Mutating a nanobody against UPF0235 protein A3I40_04020

The target is UPF0235 protein A3I40_04020 from the Parcubacteria group.

Target sequence: MKISVKVRTGAREEGVEEIDDNSFLVRVKAEPIDDKANKALLRVLARYFQVTPSVIKIIHGRSSKHKLIDVPLDNGQL

Starting nanobody, numbered sequentially: QVQLVESGGGLVQPGRSLRLSCAASGYTISFGSTAWYRQAPGKQRELVASIRISGSTNYADSVKGRFTISRDNGKNTVYLQMNSLKPEDTAVYYCNVASKVYWGQGTQVTVSS

All structures and binding effects described here are computed predictions rather than measurements.

The first step combines p.Gly32Ala in CDR1 with p.Arg52Leu in CDR2, and the predicted strength of binding shrinks sharply. Originally, Gly32 grazes the target's Val16 and Tyr48, while Arg52 forms a salt bridge with its Glu17. Leucine cannot pair with that charge, and alanine may crowd a close approach. The variant has no reliable modelled placement, so neither explanation can be checked. The starting design remains the current lead.

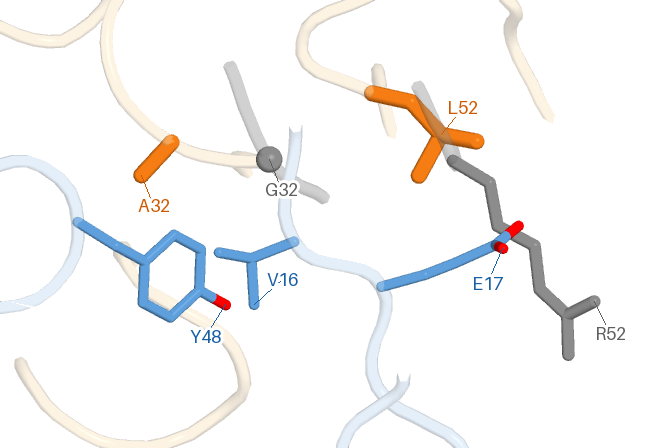
p.Arg52Leu and p.Gly32Ala near target Val16, Glu17 and Tyr48, with old side chains gray, new ones orange and target residues blue. The close-ups each come from a single predicted structure, whose polar contacts are dashed; the text counts only contacts that most of the models share.

Predicted affinity following p.Gly26Arg and p.Gly32Thr, both in CDR1, turns out lower. Arg26, like glycine, only brushes the target's Gln50. Thr32 hydrogen-bonds to the backbone of target Val16 and packs against Tyr48. Other contacts appear too, but the nanobody's Ser99 loses a hydrogen bond to target Tyr48, and its Lys100 loses a backbone bond to target Gly76. Gains in CDR1 may thus come at the expense of CDR3. Neither mutation is kept.

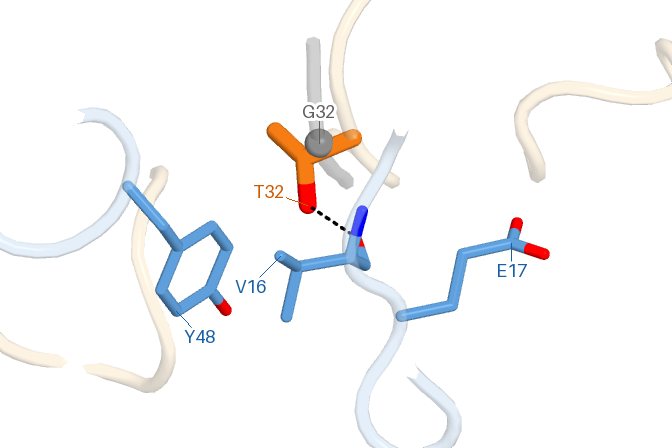
p.Gly32Thr with target Val16, Glu17 and Tyr48.

Computed binding strength for the CDR1 pair p.Tyr27Asn and p.Phe31Asp seems far lower than for the current lead. In the lead, Tyr27 rests on the target's Gln50 and Phe31 on its Arg47. Aspartate might in principle pair with that arginine, but no dependable complex emerges. Replacing both rings with small polar groups plausibly removes too much packing surface, and the pair is dropped.

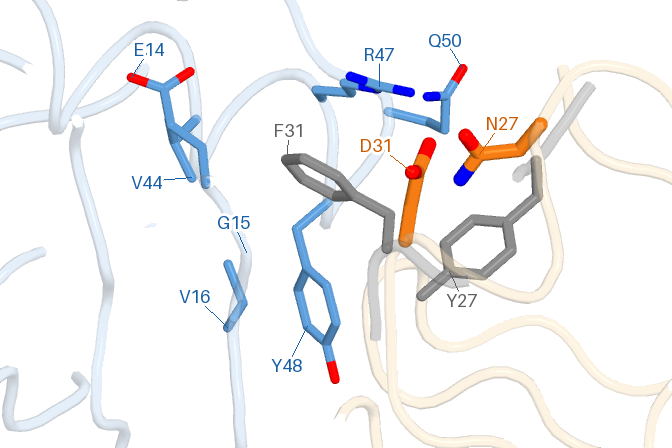
p.Phe31Asp and p.Tyr27Asn laid onto the earlier pose, near target Val16, Arg47, Tyr48 and Gln50.

For the variant with p.Ser99Val and p.Tyr102Asp in CDR3, the expected strength of binding falls steeply. Ser99 sits against the target's Phe24 and hydrogen-bonds to its Glu18 and Tyr48. Tyr102 bonds to the backbone of target Phe49 and packs on Gln50. The variant cannot be placed with confidence and is discarded. Branched valine may be too wide for the serine's site, and aspartate lacks the reach and flat face of tyrosine.

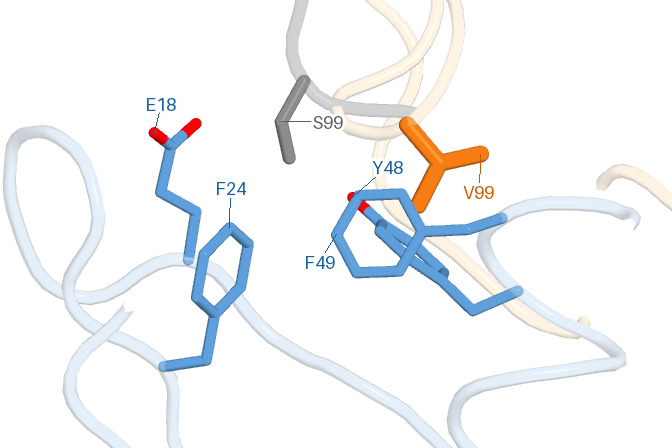
p.Ser99Val laid onto the earlier pose, with target Glu18, Phe24, Tyr48 and Phe49.

Modelled affinity following p.Gly26Ile and p.Ser99Glu turns out much lower, and the lead stands. Gly26 has little contact to lose, whereas glutamate at 99 would bring extra length and a negative charge beside the target's Glu18. Crowding and repulsion are reasonable suspects, although the binding geometry is unresolved and isoleucine may contribute.

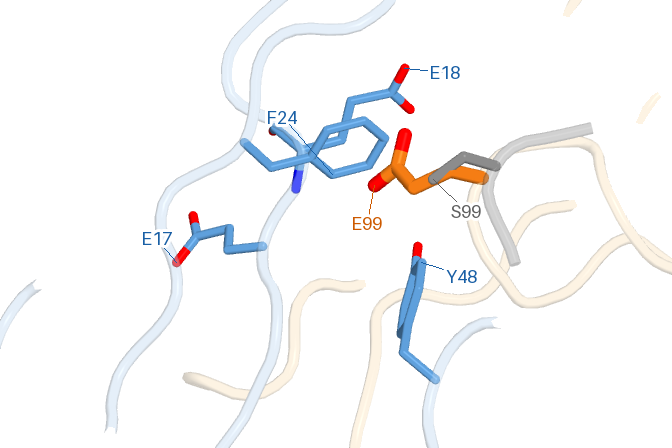
p.Ser99Glu laid onto the earlier pose, with target Glu17, Glu18, Phe24 and Tyr48.

Predicted binding strength for p.Thr28Glu with p.Phe31Ile, both in CDR1, seems higher than for the current lead. Thr28 has no stable partner, but Glu28 forms a salt bridge with Arg47 on the target's helix. Ile31 retains the packing on Arg47, adds Tyr48, and makes a backbone hydrogen bond with Val16 on a target strand. Charge pairing and a compact hydrophobic side chain appear to outweigh lost contacts with target Gly76 and Leu78, though their shares cannot be separated. This variant becomes the lead.

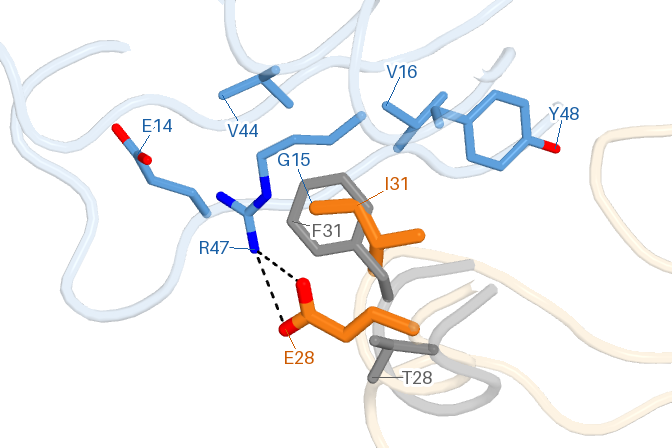
p.Phe31Ile and p.Thr28Glu near target Val16, Val44, Arg47 and Tyr48.

For the p.Ala98Gly variant, the computed strength of binding shrinks. Ala98 in CDR3 packs against the target's Tyr48, whereas glycine only skims Tyr48 and Phe49. This lone mutation suggests that even a methyl group matters on that aromatic surface, although glycine may also loosen the loop. Alanine stays.

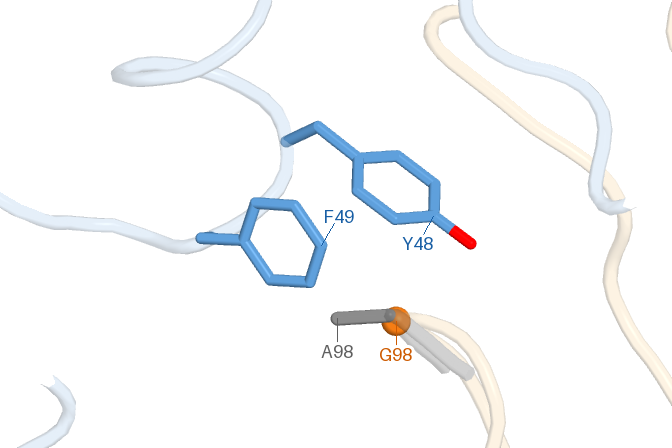
p.Ala98Gly with target Tyr48 and Phe49.

Expected affinity following p.Tyr27Leu and p.Glu28Trp turns out far lower. Leu27 still packs on the target's Gln50 but cannot supply the hydrogen bond that Tyr27 makes to the backbone of target Tyr48 in the lead. Trp28 exchanges the salt bridge with target Arg47 for a glancing contact. The nanobody's Lys100 gains a salt bridge to target Asp21, but other CDR3 contacts lapse. Hydrophobic bulk seems a poor substitute for these polar interactions, and the lead is unchanged.

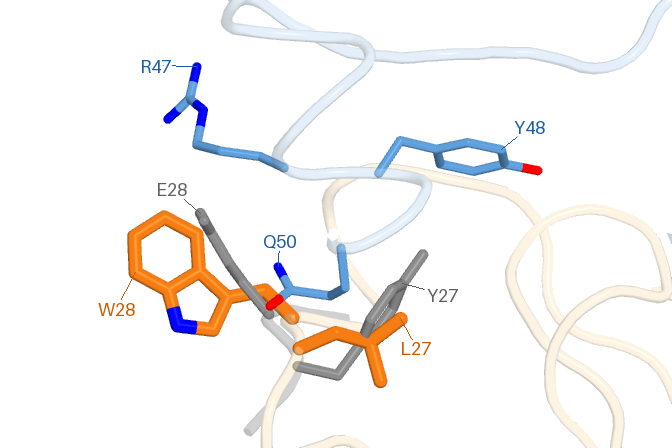
p.Tyr27Leu and p.Glu28Trp with target Arg47, Tyr48 and Gln50.

Modelled binding strength for p.Gly26Arg with p.Lys100Arg seems higher than for the current lead. Arg26 again only brushes the target's Gln50. In CDR3, Lys100 has no persistent contact, while Arg100 forms a salt bridge with target Glu18, perhaps because its broad guanidinium group engages a carboxylate more readily. The contacts point to position 100, but neither mutation is tested alone. Both enter the lead.

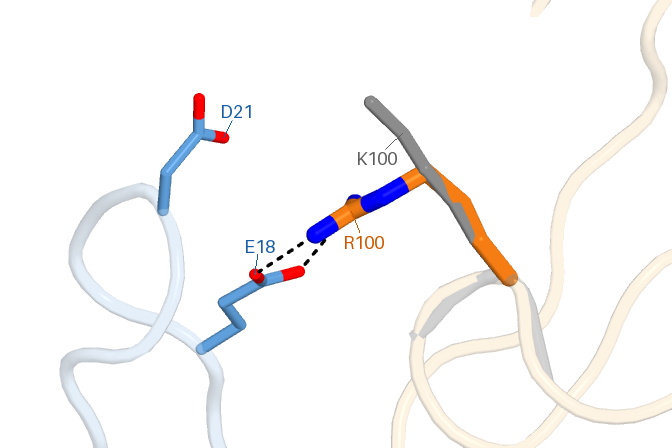
p.Lys100Arg with target Glu18 and Asp21.

For the variant with p.Arg100Asp and p.Val101Thr, the predicted strength of binding drops greatly. Aspartate would face the target's Glu18 with a like charge in place of the salt bridge. Threonine resembles valine in shape but would put a hydroxyl where Val101 packs on the target's hydrophobic Phe49 and Leu73. Either could explain why no convincing complex forms in the model, and neither is retained.

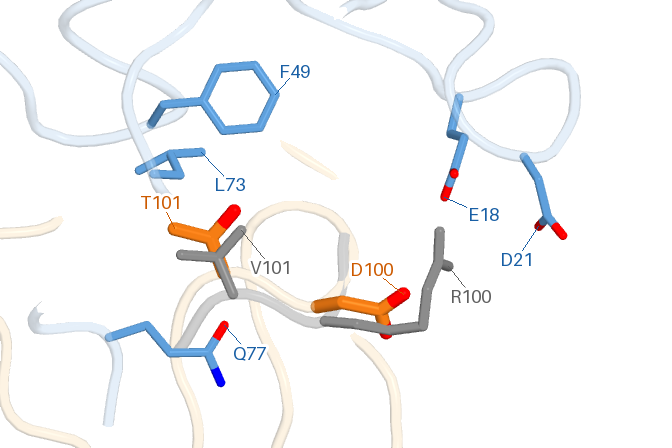
p.Val101Thr and p.Arg100Asp laid onto the earlier pose, near target Glu18, Asp21, Phe49 and Leu73.

Computed affinity following p.Gly32Val and p.Ser99Arg turns out much lower, so the lead stands. Arginine could complement the target's Glu18, yet it would have to fit where little Ser99 lies against target Phe24 and Tyr48. Valine likewise adds bulk where Gly32 skirts target Val16 and Tyr48. The placement is uncertain, but crowding would fit the earlier enlargements at both positions.

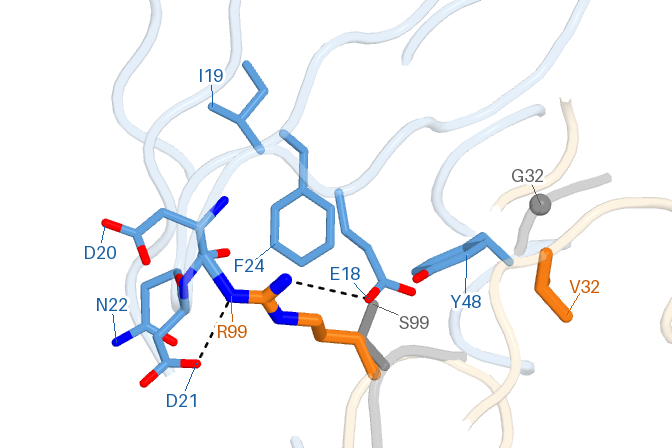
p.Ser99Arg and p.Gly32Val near target Glu18, Asp21, Phe24 and Tyr48.

Expected binding strength for p.Arg100Ser with p.Tyr102His seems far lower than for the current lead. Serine gives up the salt bridge to the target's Glu18. Histidine keeps a ring but is shorter than Tyr102, and may miss its backbone hydrogen bond to target Phe49 and its packing on Phe49 and Gln50. No trustworthy arrangement is found to distinguish these effects, and the pair is set aside.

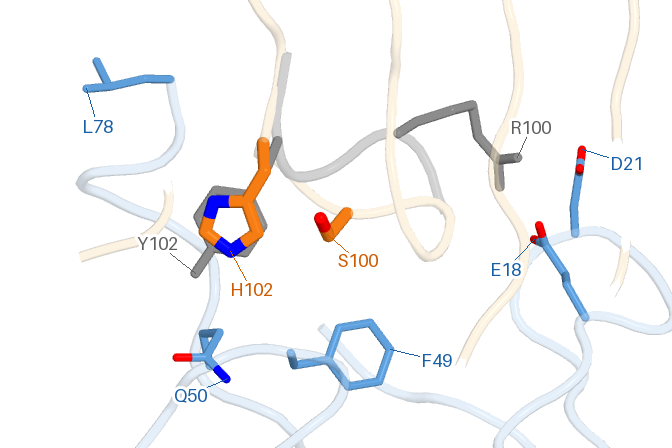
p.Tyr102His and p.Arg100Ser laid onto the earlier pose, near target Glu18, Phe49 and Gln50.

For the p.Ser99Ala variant, the modelled strength of binding grows. The serine's side-chain hydrogen bonds to the target's Glu18 and Tyr48 disappear. Ala99 nevertheless keeps the packing on target Phe24 and the backbone bond to Tyr48, and adds a backbone bond to target Asn75. The hydroxyl is therefore dispensable. Taken with the valine, glutamate and arginine variants, this suggests a tight site where small size matters more than polarity. The mutation joins the lead.

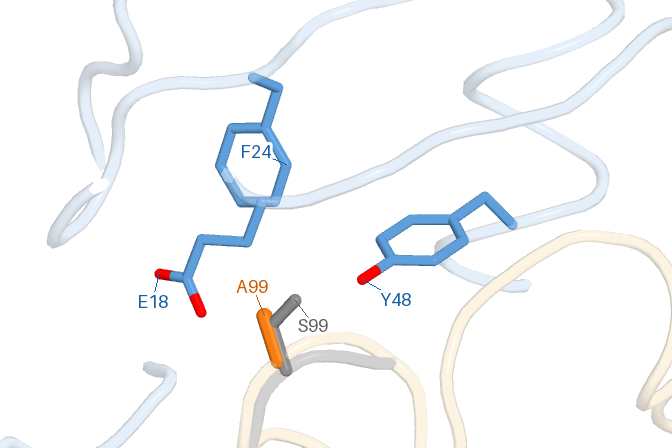
p.Ser99Ala with target Glu18, Phe24 and Tyr48.

Predicted affinity following p.Ile31Gln and p.Val101Ala turns out far lower. Glutamine puts a polar group where Ile31 packs on the target's Arg47 and Tyr48, and alanine trims the side chain that now meets target Phe49 and Asn75. Weaker nonpolar packing in both loops is a likely cause, though the variant's position on the target is in doubt. The lead is kept.

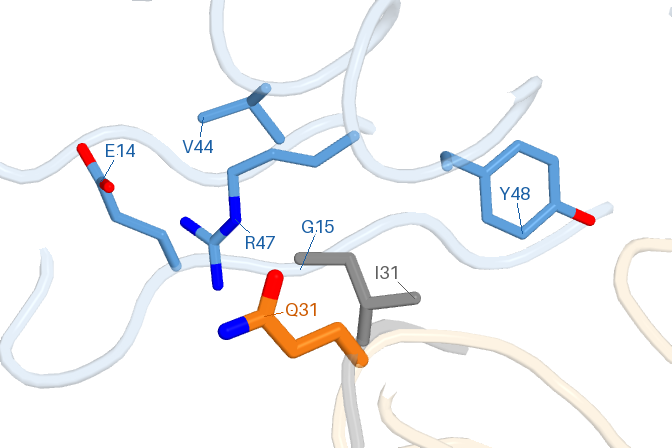
p.Ile31Gln laid onto the earlier pose, near target Val44, Arg47 and Tyr48.

Computed binding strength for p.Ile31Phe with p.Ile53Leu seems lower than for the current lead. Phe31 preserves the isoleucine's contacts and extends to the target's Glu14, Gly15 and Val44. In CDR2, Leu53 keeps target Gly15 but loses Glu17, which pairs with the nanobody's Arg52 instead. The nanobody's Tyr102 also stops packing on target Phe49. These mixed changes do not clearly explain the result, but broader contact evidently need not help. Both isoleucines stay.

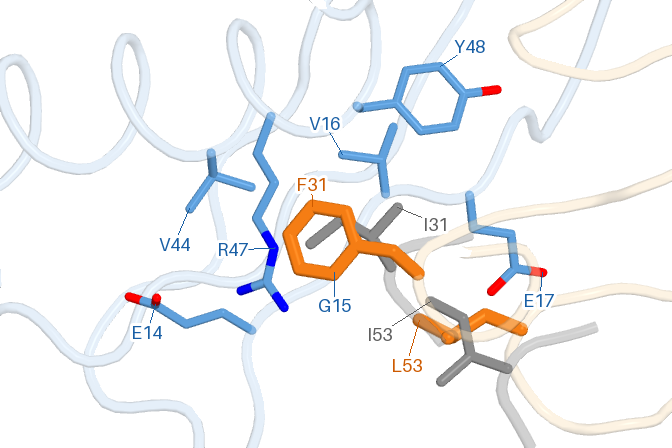
p.Ile31Phe and p.Ile53Leu near target Gly15, Glu17, Val44, Arg47 and Tyr48.

For the p.Thr34Val variant, the expected strength of binding persists at about the same level. Neither side chain at this CDR1 position holds a lasting contact with the target, which fits the neutral result. The nanobody's Tyr27 regains contacts with target Tyr48 and Gln50 without evident benefit, and threonine is retained.

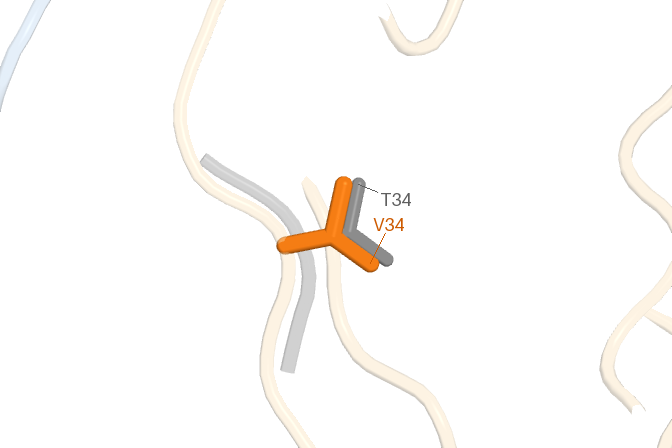
p.Thr34Val, with no target residue close enough to be drawn.

The best design overall carries p.Gly26Arg, p.Thr28Glu, p.Phe31Ile, p.Ser99Ala and p.Lys100Arg. Its interface is modelled with confidence, and its predicted binding is far stronger than that of the starting nanobody.

Final sequence: QVQLVESGGGLVQPGRSLRLSCAASRYEISIGSTAWYRQAPGKQRELVASIRISGSTNYADSVKGRFTISRDNGKNTVYLQMNSLKPEDTAVYYCNVAARVYWGQGTQVTVSS

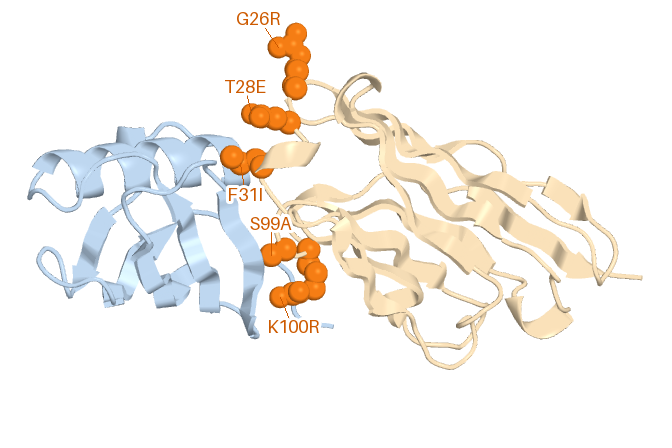
The final complex, with the target pale blue, the nanobody pale orange and side chains that differ from the start as orange spheres.

The predictions favor a binder that covers the target's Arg47 to Gln50 stretch and neighboring strands, with matching charges on either side. In CDR1, this means glutamate at 28 facing target Arg47 and a compact hydrophobic isoleucine at 31 against Arg47 and Tyr48. In CDR2, Ile53 covers target Gly15 and Glu17. In CDR3, alanines at 98 and 99 fit against target Tyr48 and Phe24, Arg100 pairs with target Glu18 and, in the final model, Asp21, and Val101 and Tyr102 pack on target Phe49, with the tyrosine also bonding to its backbone.

The predictions disfavor glycine at binder position 98, added bulk at 32 or 99, polar residues at 31, loss of the charges at 28 and 100, and smaller or more polar replacements at 101 and 102. Only the preferences for alanine over glycine at 98 and over serine at 99 rest on single mutations; the others are inferred from pairs.